Client: My target is an ImmA/IrrE family metallo-endopeptidase from Nocardiaceae: MRAAWTTDGIYLDRALGQAARRCALTHEIVHLERGPVPRNPVLAAAEERIVADIAARRLIPLRSLLDAFMWAKPTNHHDLADELWVDVPTLRIRLSGLDRHEVAELNRAIDRRWPWHID

My starting nanobody is: EVQLVESGGGLVQAGESLRLSCAASGSIALYNPIGWYRQPPGKQREGVAAINSSGITEYAESVKGRFAISKANAKNTVYLQMNSLRPEDTAVYYCKVKLGFFQYWGQGTQVTVSS

Here is the predicted structure of the unmutated complex.
Amino acid sequence: MRAAWTTDGIYLDRALGQAARRCALTHEIVHLERGPVPRNPVLAAAEERIVADIAARRLIPLRSLLDAFMWAKPTNHHDLADELWVDVPTLRIRLSGLDRHEVAELNRAIDRRWPWHID
Amino acid sequence: EVQLVESGGGLVQAGESLRLSCAASGSIALYNPIGWYRQPPGKQREGVAAINSSGITEYAESVKGRFAISKANAKNTVYLQMNSLRPEDTAVYYCKVKLGFFQYWGQGTQVTVSS
Repeated sequence: MRAAWTTDGIYLDRALGQAARRCALTHEIVHLERGPVPRNPVLAAAEERIVADIAARRLIPLRSLLDAFMWAKPTNHHDLADELWVDVPTLRIRLSGLDRHEVAELNRAIDRRWPWHID
Repeated sequence: EVQLVESGGGLVQAGESLRLSCAASGSIALYNPIGWYRQPPGKQREGVAAINSSGITEYAESVKGRFAISKANAKNTVYLQMNSLRPEDTAVYYCKVKLGFFQYWGQGTQVTVSS
């Protein structure tokens, strides 16, 4: 477990780097906001997925993602995650959760600025 | 993480057709452009065809009029229709997608055209 909410506060795994600590803290705050996790394992797994998606969206607004591509021009997940100050797992959740509107906005911005050519 | 799987390669005679498929594990509409590349025996990898998010296509001169790229967003798949195949089209064909400046490559599918 990377983090836990207890009666004494939030405990984070001491081995985590700064970006991972930020992600773990946000994840636990979202749990607190949503209330107790269901006891049923299937429902608990579904709740964890919802929490992870909300946390990733909070950490990586669409504007931040667009700005990272436009300014940093990252070529891999690690560089993009560093630019966004998140860990790679959080970035992957955010990218997999992009909706059609968000994808269209990203594609239009990239097409306008960097028209593509076949090599 | 995006994974790409090419299929549809094989051995055919000159003049025949093949359709290659590239199935992606992530949303294909995010990736711009999506392209097919090929590596002929003993040669460098070269671009074949590409399609952007607006549906605009580009082709290498050597394949114009014979090859057609298309995509099916609902199936998360890109196709390369290859008609009037020539022995010179023999190569390993690779699918590539981009997310901004981030590039993902498939493992490739062999196409062999005998005379």

How does it sit on the target?

Consultant: All structures and binding effects here are computed, not measured. Numbering is sequential along each chain, without an antibody scheme.

In the nanobody's CDR3, Leu99 rests on target Phe69, Phe101 on target Lys73 and Trp114, and Phe102 along target Thr75, Asn76 and His77. Binder Tyr104 and Glu1 also meet that histidine. Binder Pro33, Ala50, Asn52 and Glu58 gather around target Trp116. In CDR1, Leu30 lies against target Leu98 and Val103, and Asn32 hydrogen-bonds to target Asp111.

Client: What does the first round, Phe101Ala/Phe102Met in CDR3, do?

Consultant: It gives a predicted gain and becomes the working design. Ala101 keeps target Lys73 but gives up Trp114, and binder Leu30 loses target Val103. Met102 retains the old ring's partners and adds target Phe69 and Leu80. A flexible chain may reach hydrophobic surface that the rigid ring cannot, though neither edit is tested alone.

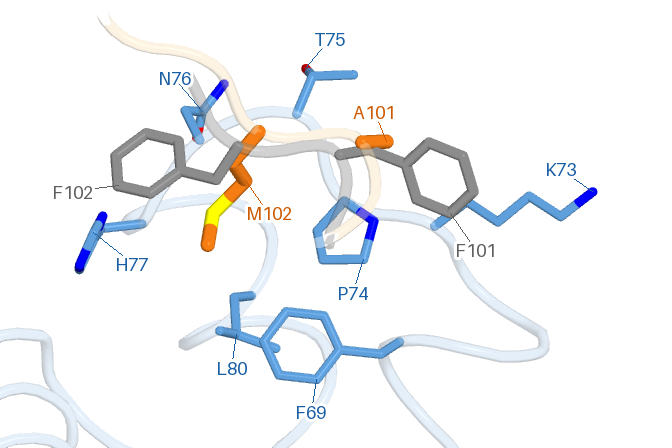
Phe101Ala/Phe102Met, with old side chains gray, new ones orange and target residues, including Phe69, Lys73 and Leu80, blue. The close-ups each come from a single predicted structure, whose polar contacts are dashed; the discussion ignores those that don't recur across predictions.

Client: And Leu99Gln, in the same loop?

Consultant: Predicted affinity is lower, so leucine stays. It lies against target Phe69, whereas the glutamine variant cannot be placed reliably. A polar amide is probably a poor substitute beside that aromatic ring.

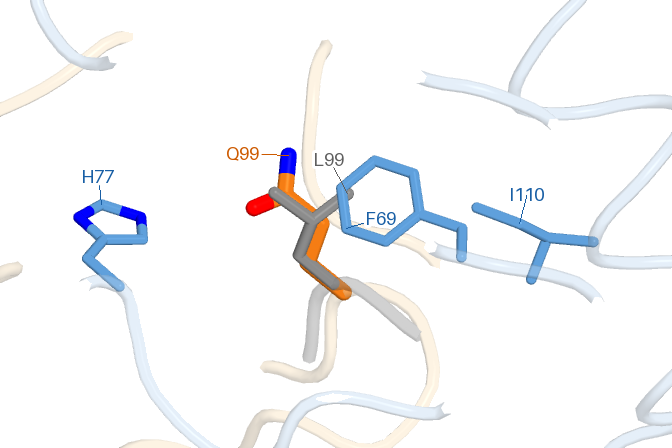
Leu99Gln with target Phe69, His77 and Ile110.

Client: How does Ala50Ser/Met102Ala fare?

Consultant: It ranks far lower and is dropped. There is no dependable model of this complex, but alanine is presumably too short to span target Phe69 and Leu80 as methionine does. In CDR2, serine also adds a hydroxyl where Ala50 meets target Trp116, so either edit could contribute.

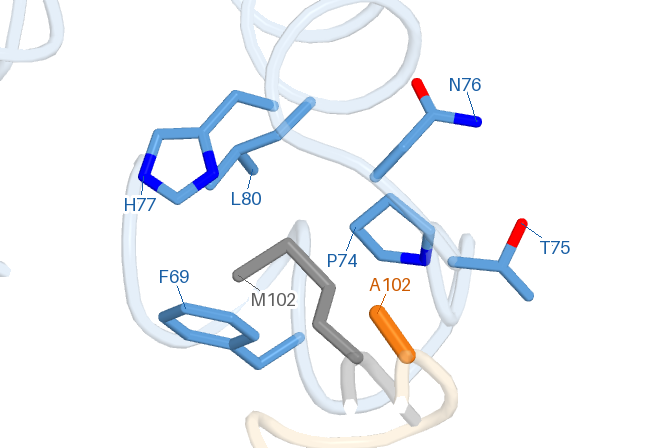
Met102Ala laid onto the earlier design's pose, with target Phe69, His77 and Leu80.

Client: What about Ser53Glu/Gly100Leu, in CDR2 and CDR3?

Consultant: That is a large predicted loss, and neither edit is kept. Ser53 sits against target Asn107, while Gly100 only grazes target Ile110 and Trp114. The variant's placement is uncertain. Leucine might crowd the interface or restrict a turn that needs glycine, and glutamate could be repelled by target Asp111.

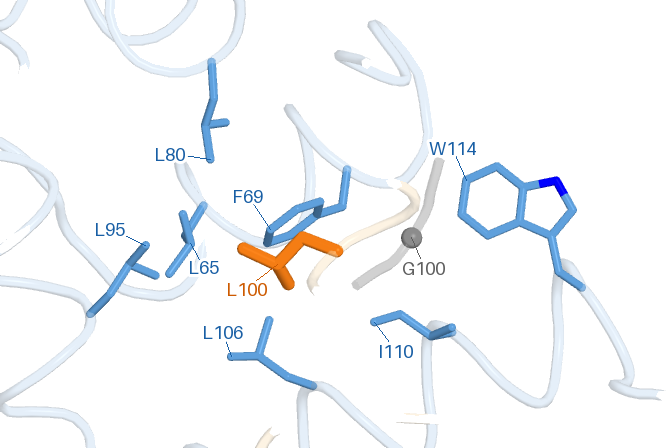
Gly100Leu laid onto the earlier design's pose, with target Phe69, Ile110 and Trp114.

Client: What happens with Ala29Pro/Asn52Ile, in CDR1 and CDR2?

Consultant: It is a poorer predicted binder, so the working design stands. Ala29 lightly brushes target Val103 and Asn107, and Asn52 leans on target Trp116. The new contacts are unresolved. Proline may constrain CDR1 awkwardly, or branched isoleucine may fit the tryptophan less well.

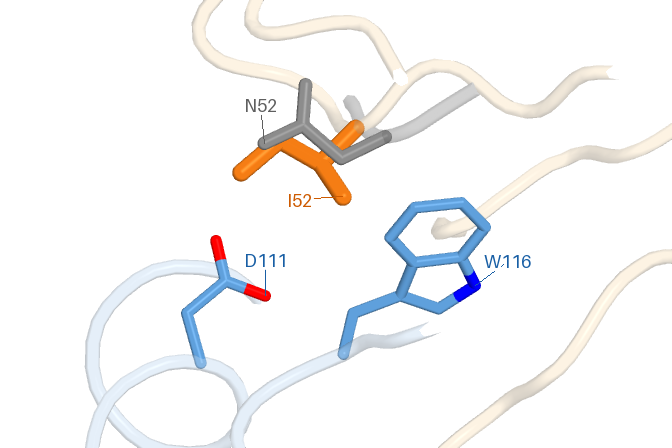
Asn52Ile with target Asp111 and Trp116.

Client: And Pro33Gly on its own, in CDR1?

Consultant: It ranks about the same and is not adopted. Glycine gives up proline's contact with target Trp116, and binder Leu30 loses target Leu98. Meanwhile, binder Leu99 picks up target Ile110, and binder Met102 target Pro74. These shifts may cancel, and the proline ring appears dispensable.

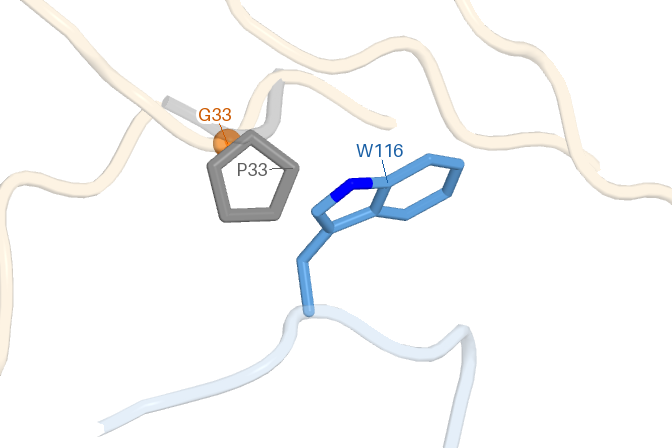
Pro33Gly with target Trp116.

Client: What comes of Tyr59Trp/Leu99Trp?

Consultant: The pair is predicted to bind worse and is set aside. Tyr59 in CDR2 only skims target Ile118, while Leu99 presses on target Phe69. No convincing arrangement emerges for the tryptophans. Together with the glutamine result, this suggests that position 99 prefers a medium-sized hydrophobic residue, although Trp59 may share responsibility.

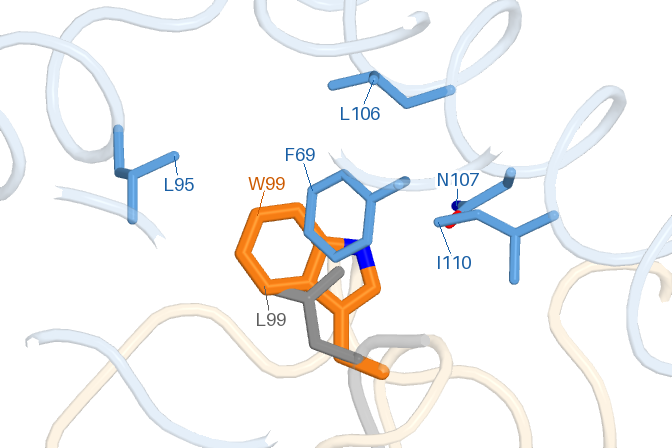
Leu99Trp with target Phe69, Leu95, Leu106 and Ile110.

Client: How about Thr57Ile/Met102Thr?

Consultant: Predicted affinity is much lower, so both are discarded. Thr57 in CDR2 hardly reaches target Trp116, whereas Met102 is nestled among target Phe69, His77 and Leu80. Short, polar threonine seems the likelier culprit, but the edits come together and the variant has no trustworthy pose.

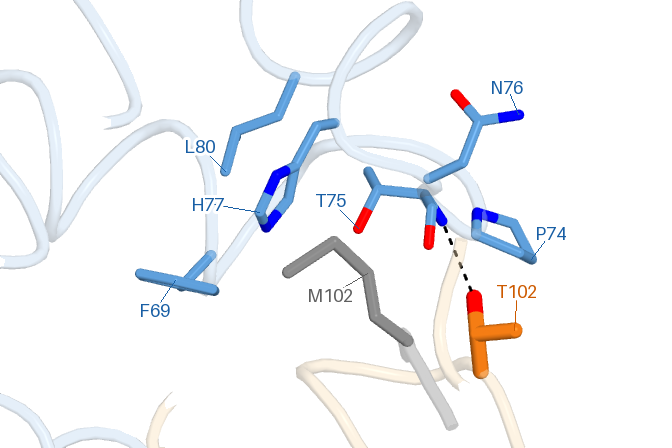
Met102Thr with target Phe69, His77 and Leu80.

Client: What does Tyr31Phe/Ala101Leu give?

Consultant: A predicted loss, leaving the working design unchanged. Position 31 in CDR1 has no lasting target contact with either ring. Leu101 keeps target Lys73 and regains Trp114, while binder Glu1 trades its salt bridge to target Arg92 for a backbone hydrogen bond. The contacts offer no clear cause, but added packing evidently does not guarantee a higher rank.

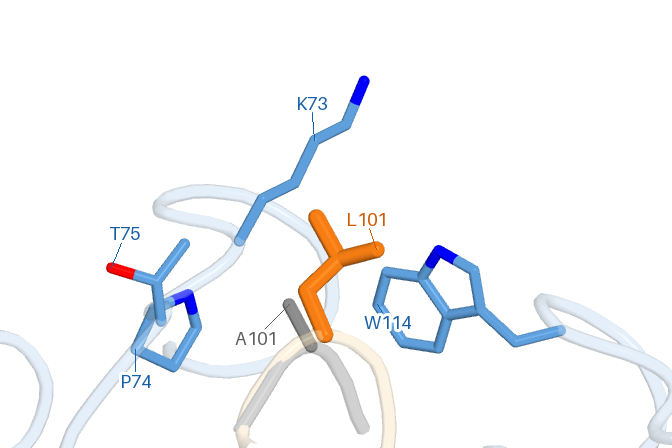
Ala101Leu with target Lys73, Pro74, Thr75 and Trp114.

Client: And Glu58Met/Met102Ser?

Consultant: It is a far poorer predicted binder and goes no further. Glu58 in CDR2 lies along target Trp116, His117 and Ile118, hydrogen-bonding to the Ile118 backbone. The variant cannot be positioned with confidence, but methionine would probably forfeit that bond, and serine much of Met102's packing. Alanine, threonine and serine at 102 all accompany large predicted losses, though always with a second edit.

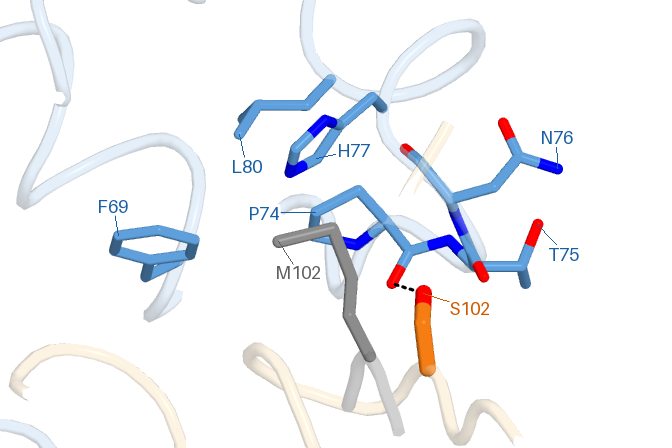
Met102Ser with target Phe69, His77 and Leu80.

Client: What does Ala29Arg do in CDR1?

Consultant: It ranks higher and joins the working design. Where alanine only brushes target Val103 and Asn107, arginine hydrogen-bonds to the backbone of target Leu95, Ser96 and Leu98. A helix ends there, and its exposed carbonyls plausibly suit a positively charged donor. Binder Leu30 also regains target Val103, while binder Asn32 and Tyr104 lose packing against target Asn107 and His77, respectively.

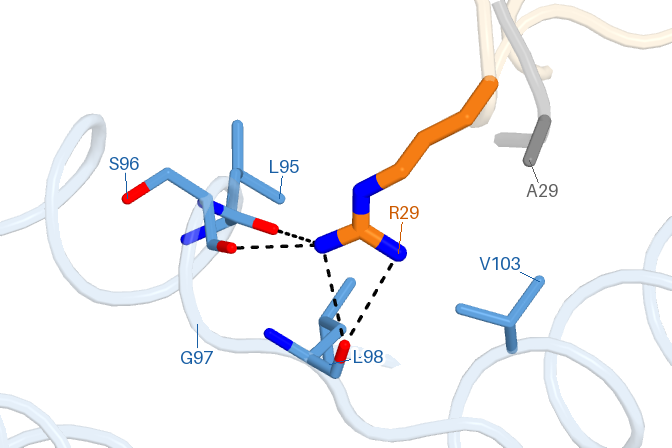
Ala29Arg with target Leu95, Ser96, Leu98 and Val103.

Client: And Leu30Ile next door?

Consultant: It is predicted to bind worse, so this round changes nothing. Leucine touches target Leu95, Leu98 and Val103, but isoleucine keeps only Leu95. Binder Arg29 also loses its bond to that residue's backbone. Branching nearer the main chain seems to cost reach, which extra packing by binder Leu99 and Tyr104 does not offset.

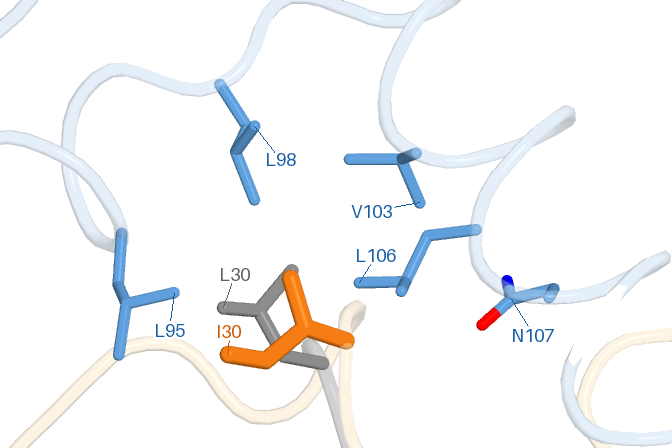
Leu30Ile with target Leu95, Leu98 and Val103.

Client: What about Leu30Ile/Pro33Ser?

Consultant: Predicted affinity is higher, and both edits are carried forward. Ser33 rests on target Trp116 as proline does, and adds a hydrogen bond to its backbone. Ile30 again keeps only target Leu95 for packing, but the backbones of binder Ile30 and Asn32 now bond to target Asn107. Asn32 also gains target Ile110 and a bond to the target's Trp114 backbone. Against that, binder Arg29 loses target Leu95, and binder Ser53 loosens from target Asn107.

Since Leu30Ile alone ranks lower, serine makes the difference here, perhaps by letting CDR1 resettle. Whether it needs the isoleucine is untested.

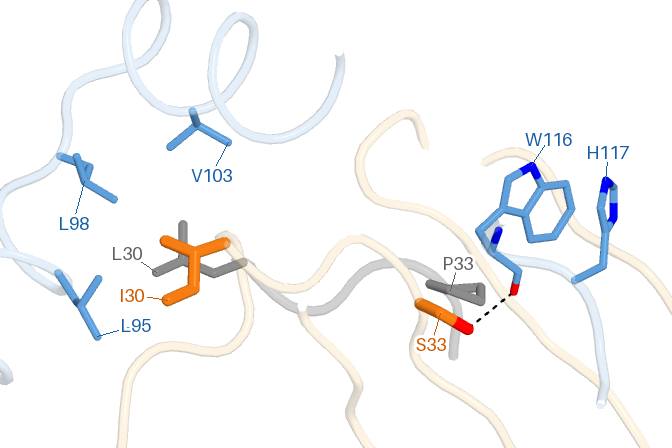
Leu30Ile/Pro33Ser with target Leu95, Leu98, Val103 and Trp116.

Client: How does Asn52Lys/Ser54Ala fare in CDR2?

Consultant: Predicted binding is essentially unchanged, and neither is kept. Lys52 preserves the packing against target Trp116 and bonds to its backbone, while position 54 has no stable partner either way. Binder Ser53 gains target Asn107 and Asp111, but binder Asn32 and Ser33 lose their bonds to the backbone of target Trp114 and Trp116. It looks like an even trade.

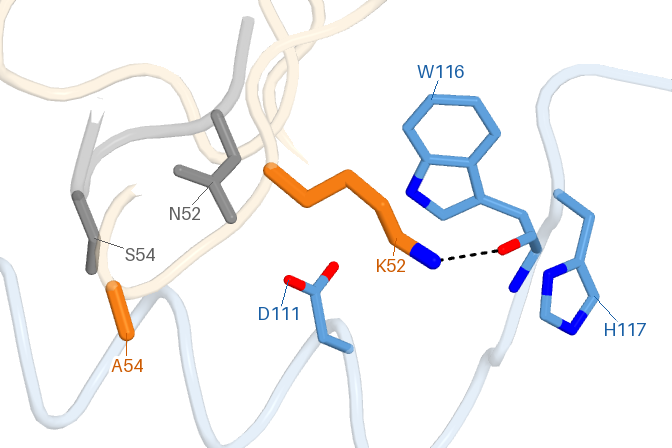
Asn52Lys/Ser54Ala with target Asp111, Trp116 and His117.

Client: And Asn52Lys/Tyr104Asp?

Consultant: It ranks roughly level with the working design, which stays. Lys52 lies against target Trp116, and the same CDR1 bonds disappear. In CDR3, aspartate gives up tyrosine's packing and hydrogen bonds with target His77. New contacts, including binder Glu1's backbone with that histidine and binder Ala101 with target Thr75, may compensate. Tyr104 seems less essential than its contacts suggest.

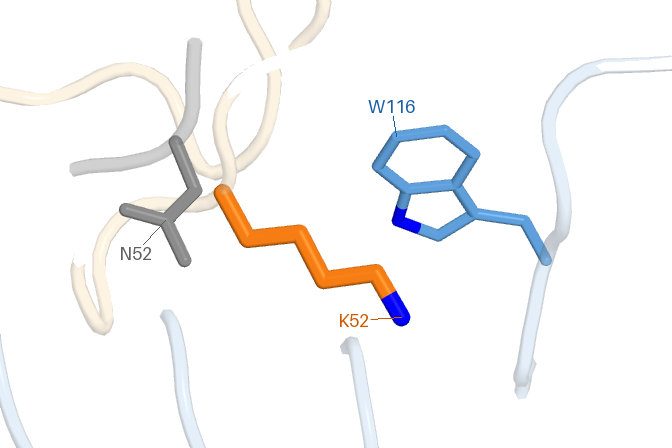
Asn52Lys with target Trp116.

Client: What is the result of Ser53Arg/Gly100Ser?

Consultant: It is predicted to bind much worse and is rejected. Ser53 now scarcely meets target Asn107, and Gly100 just skims target Ile110 and Trp114. Such light contacts do not explain the result, and the variant lacks a reliable pose. Both rounds that enlarge these positions rank far lower, hinting at tight space or a need for glycine's flexibility, without separating the two sites.

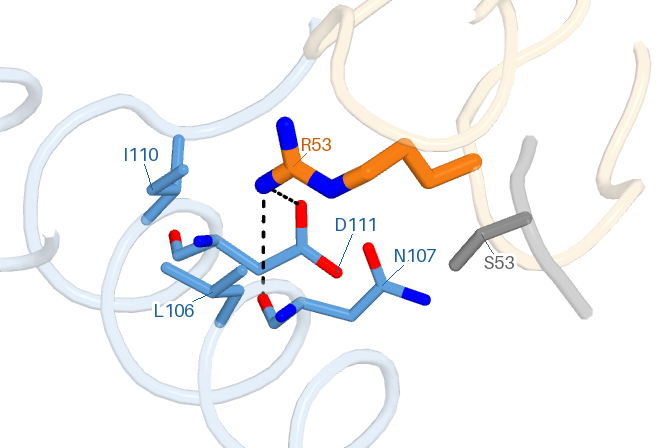
Ser53Arg with target Leu106, Asn107, Ile110 and Asp111.

Client: What about Arg29His in CDR1?

Consultant: It is a better predicted binder and becomes the working design. Histidine keeps the hydrogen bond to the backbone of target Leu98, and rests against target Ser96 instead of bonding to it. Binder Ser27 also gains target Ser96, and binder Ile30 reaches target Leu98. The compact ring may let the loop fit more snugly while still supplying a donor that alanine lacks.

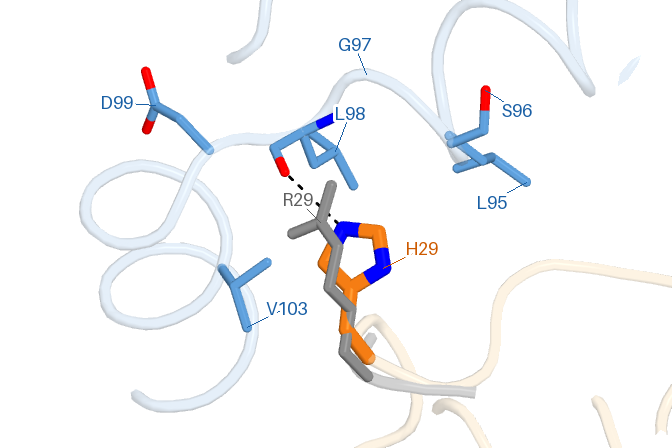
Arg29His with target Leu95, Ser96, Leu98 and Val103.

Client: Which design is best overall?

Consultant: The one carrying Ala29His/Leu30Ile/Pro33Ser/Phe101Ala/Phe102Met: EVQLVESGGGLVQAGESLRLSCAASGSIHIYNSIGWYRQPPGKQREGVAAINSSGITEYAESVKGRFAISKANAKNTVYLQMNSLRPEDTAVYYCKVKLGAMQYWGQGTQVTVSS

It ranks far higher than the start, and its interface is predicted with confidence.

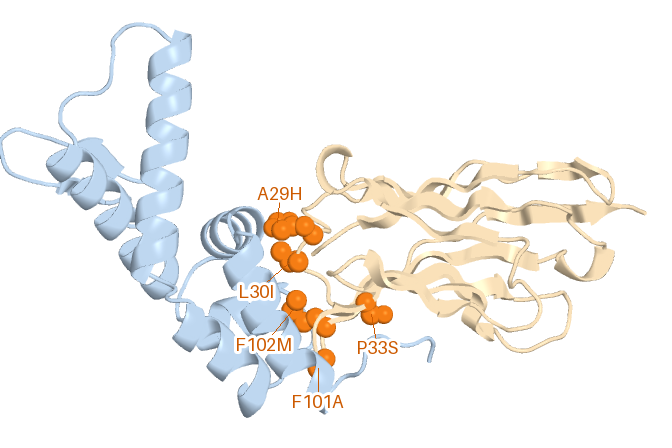
The whole final complex, with the target pale blue, the binder pale orange and side chains that differ from the start as orange spheres.

Client: So what does this target want from a binder?

Consultant: In CDR3, the predictions favor a long, flexible hydrophobic residue at 102, reaching target Phe69 and Leu80, with leucine at 99 and small residues at 100 and 101. In CDR1, they favor side chains that hydrogen-bond to the target's backbone: histidine at 29 for target Leu98, and serine at 33 for target Trp116. Between them, an aliphatic residue at 30 covers target Leu95 and Leu98, and binder Asn32 bonds to target Asn107 and Asp111.

The final model also surrounds target Trp116 with binder Ala50, Asn52, Ile56 and Glu58, and pairs binder Lys96 and Lys98 with target Asp119, though no edit tests those salt bridges.

The predictions argue against glutamine at 99. With less certainty, because the edits come in pairs, they also disfavor short or polar residues at 102, tryptophan at 99, and enlarging 53 and 100 together.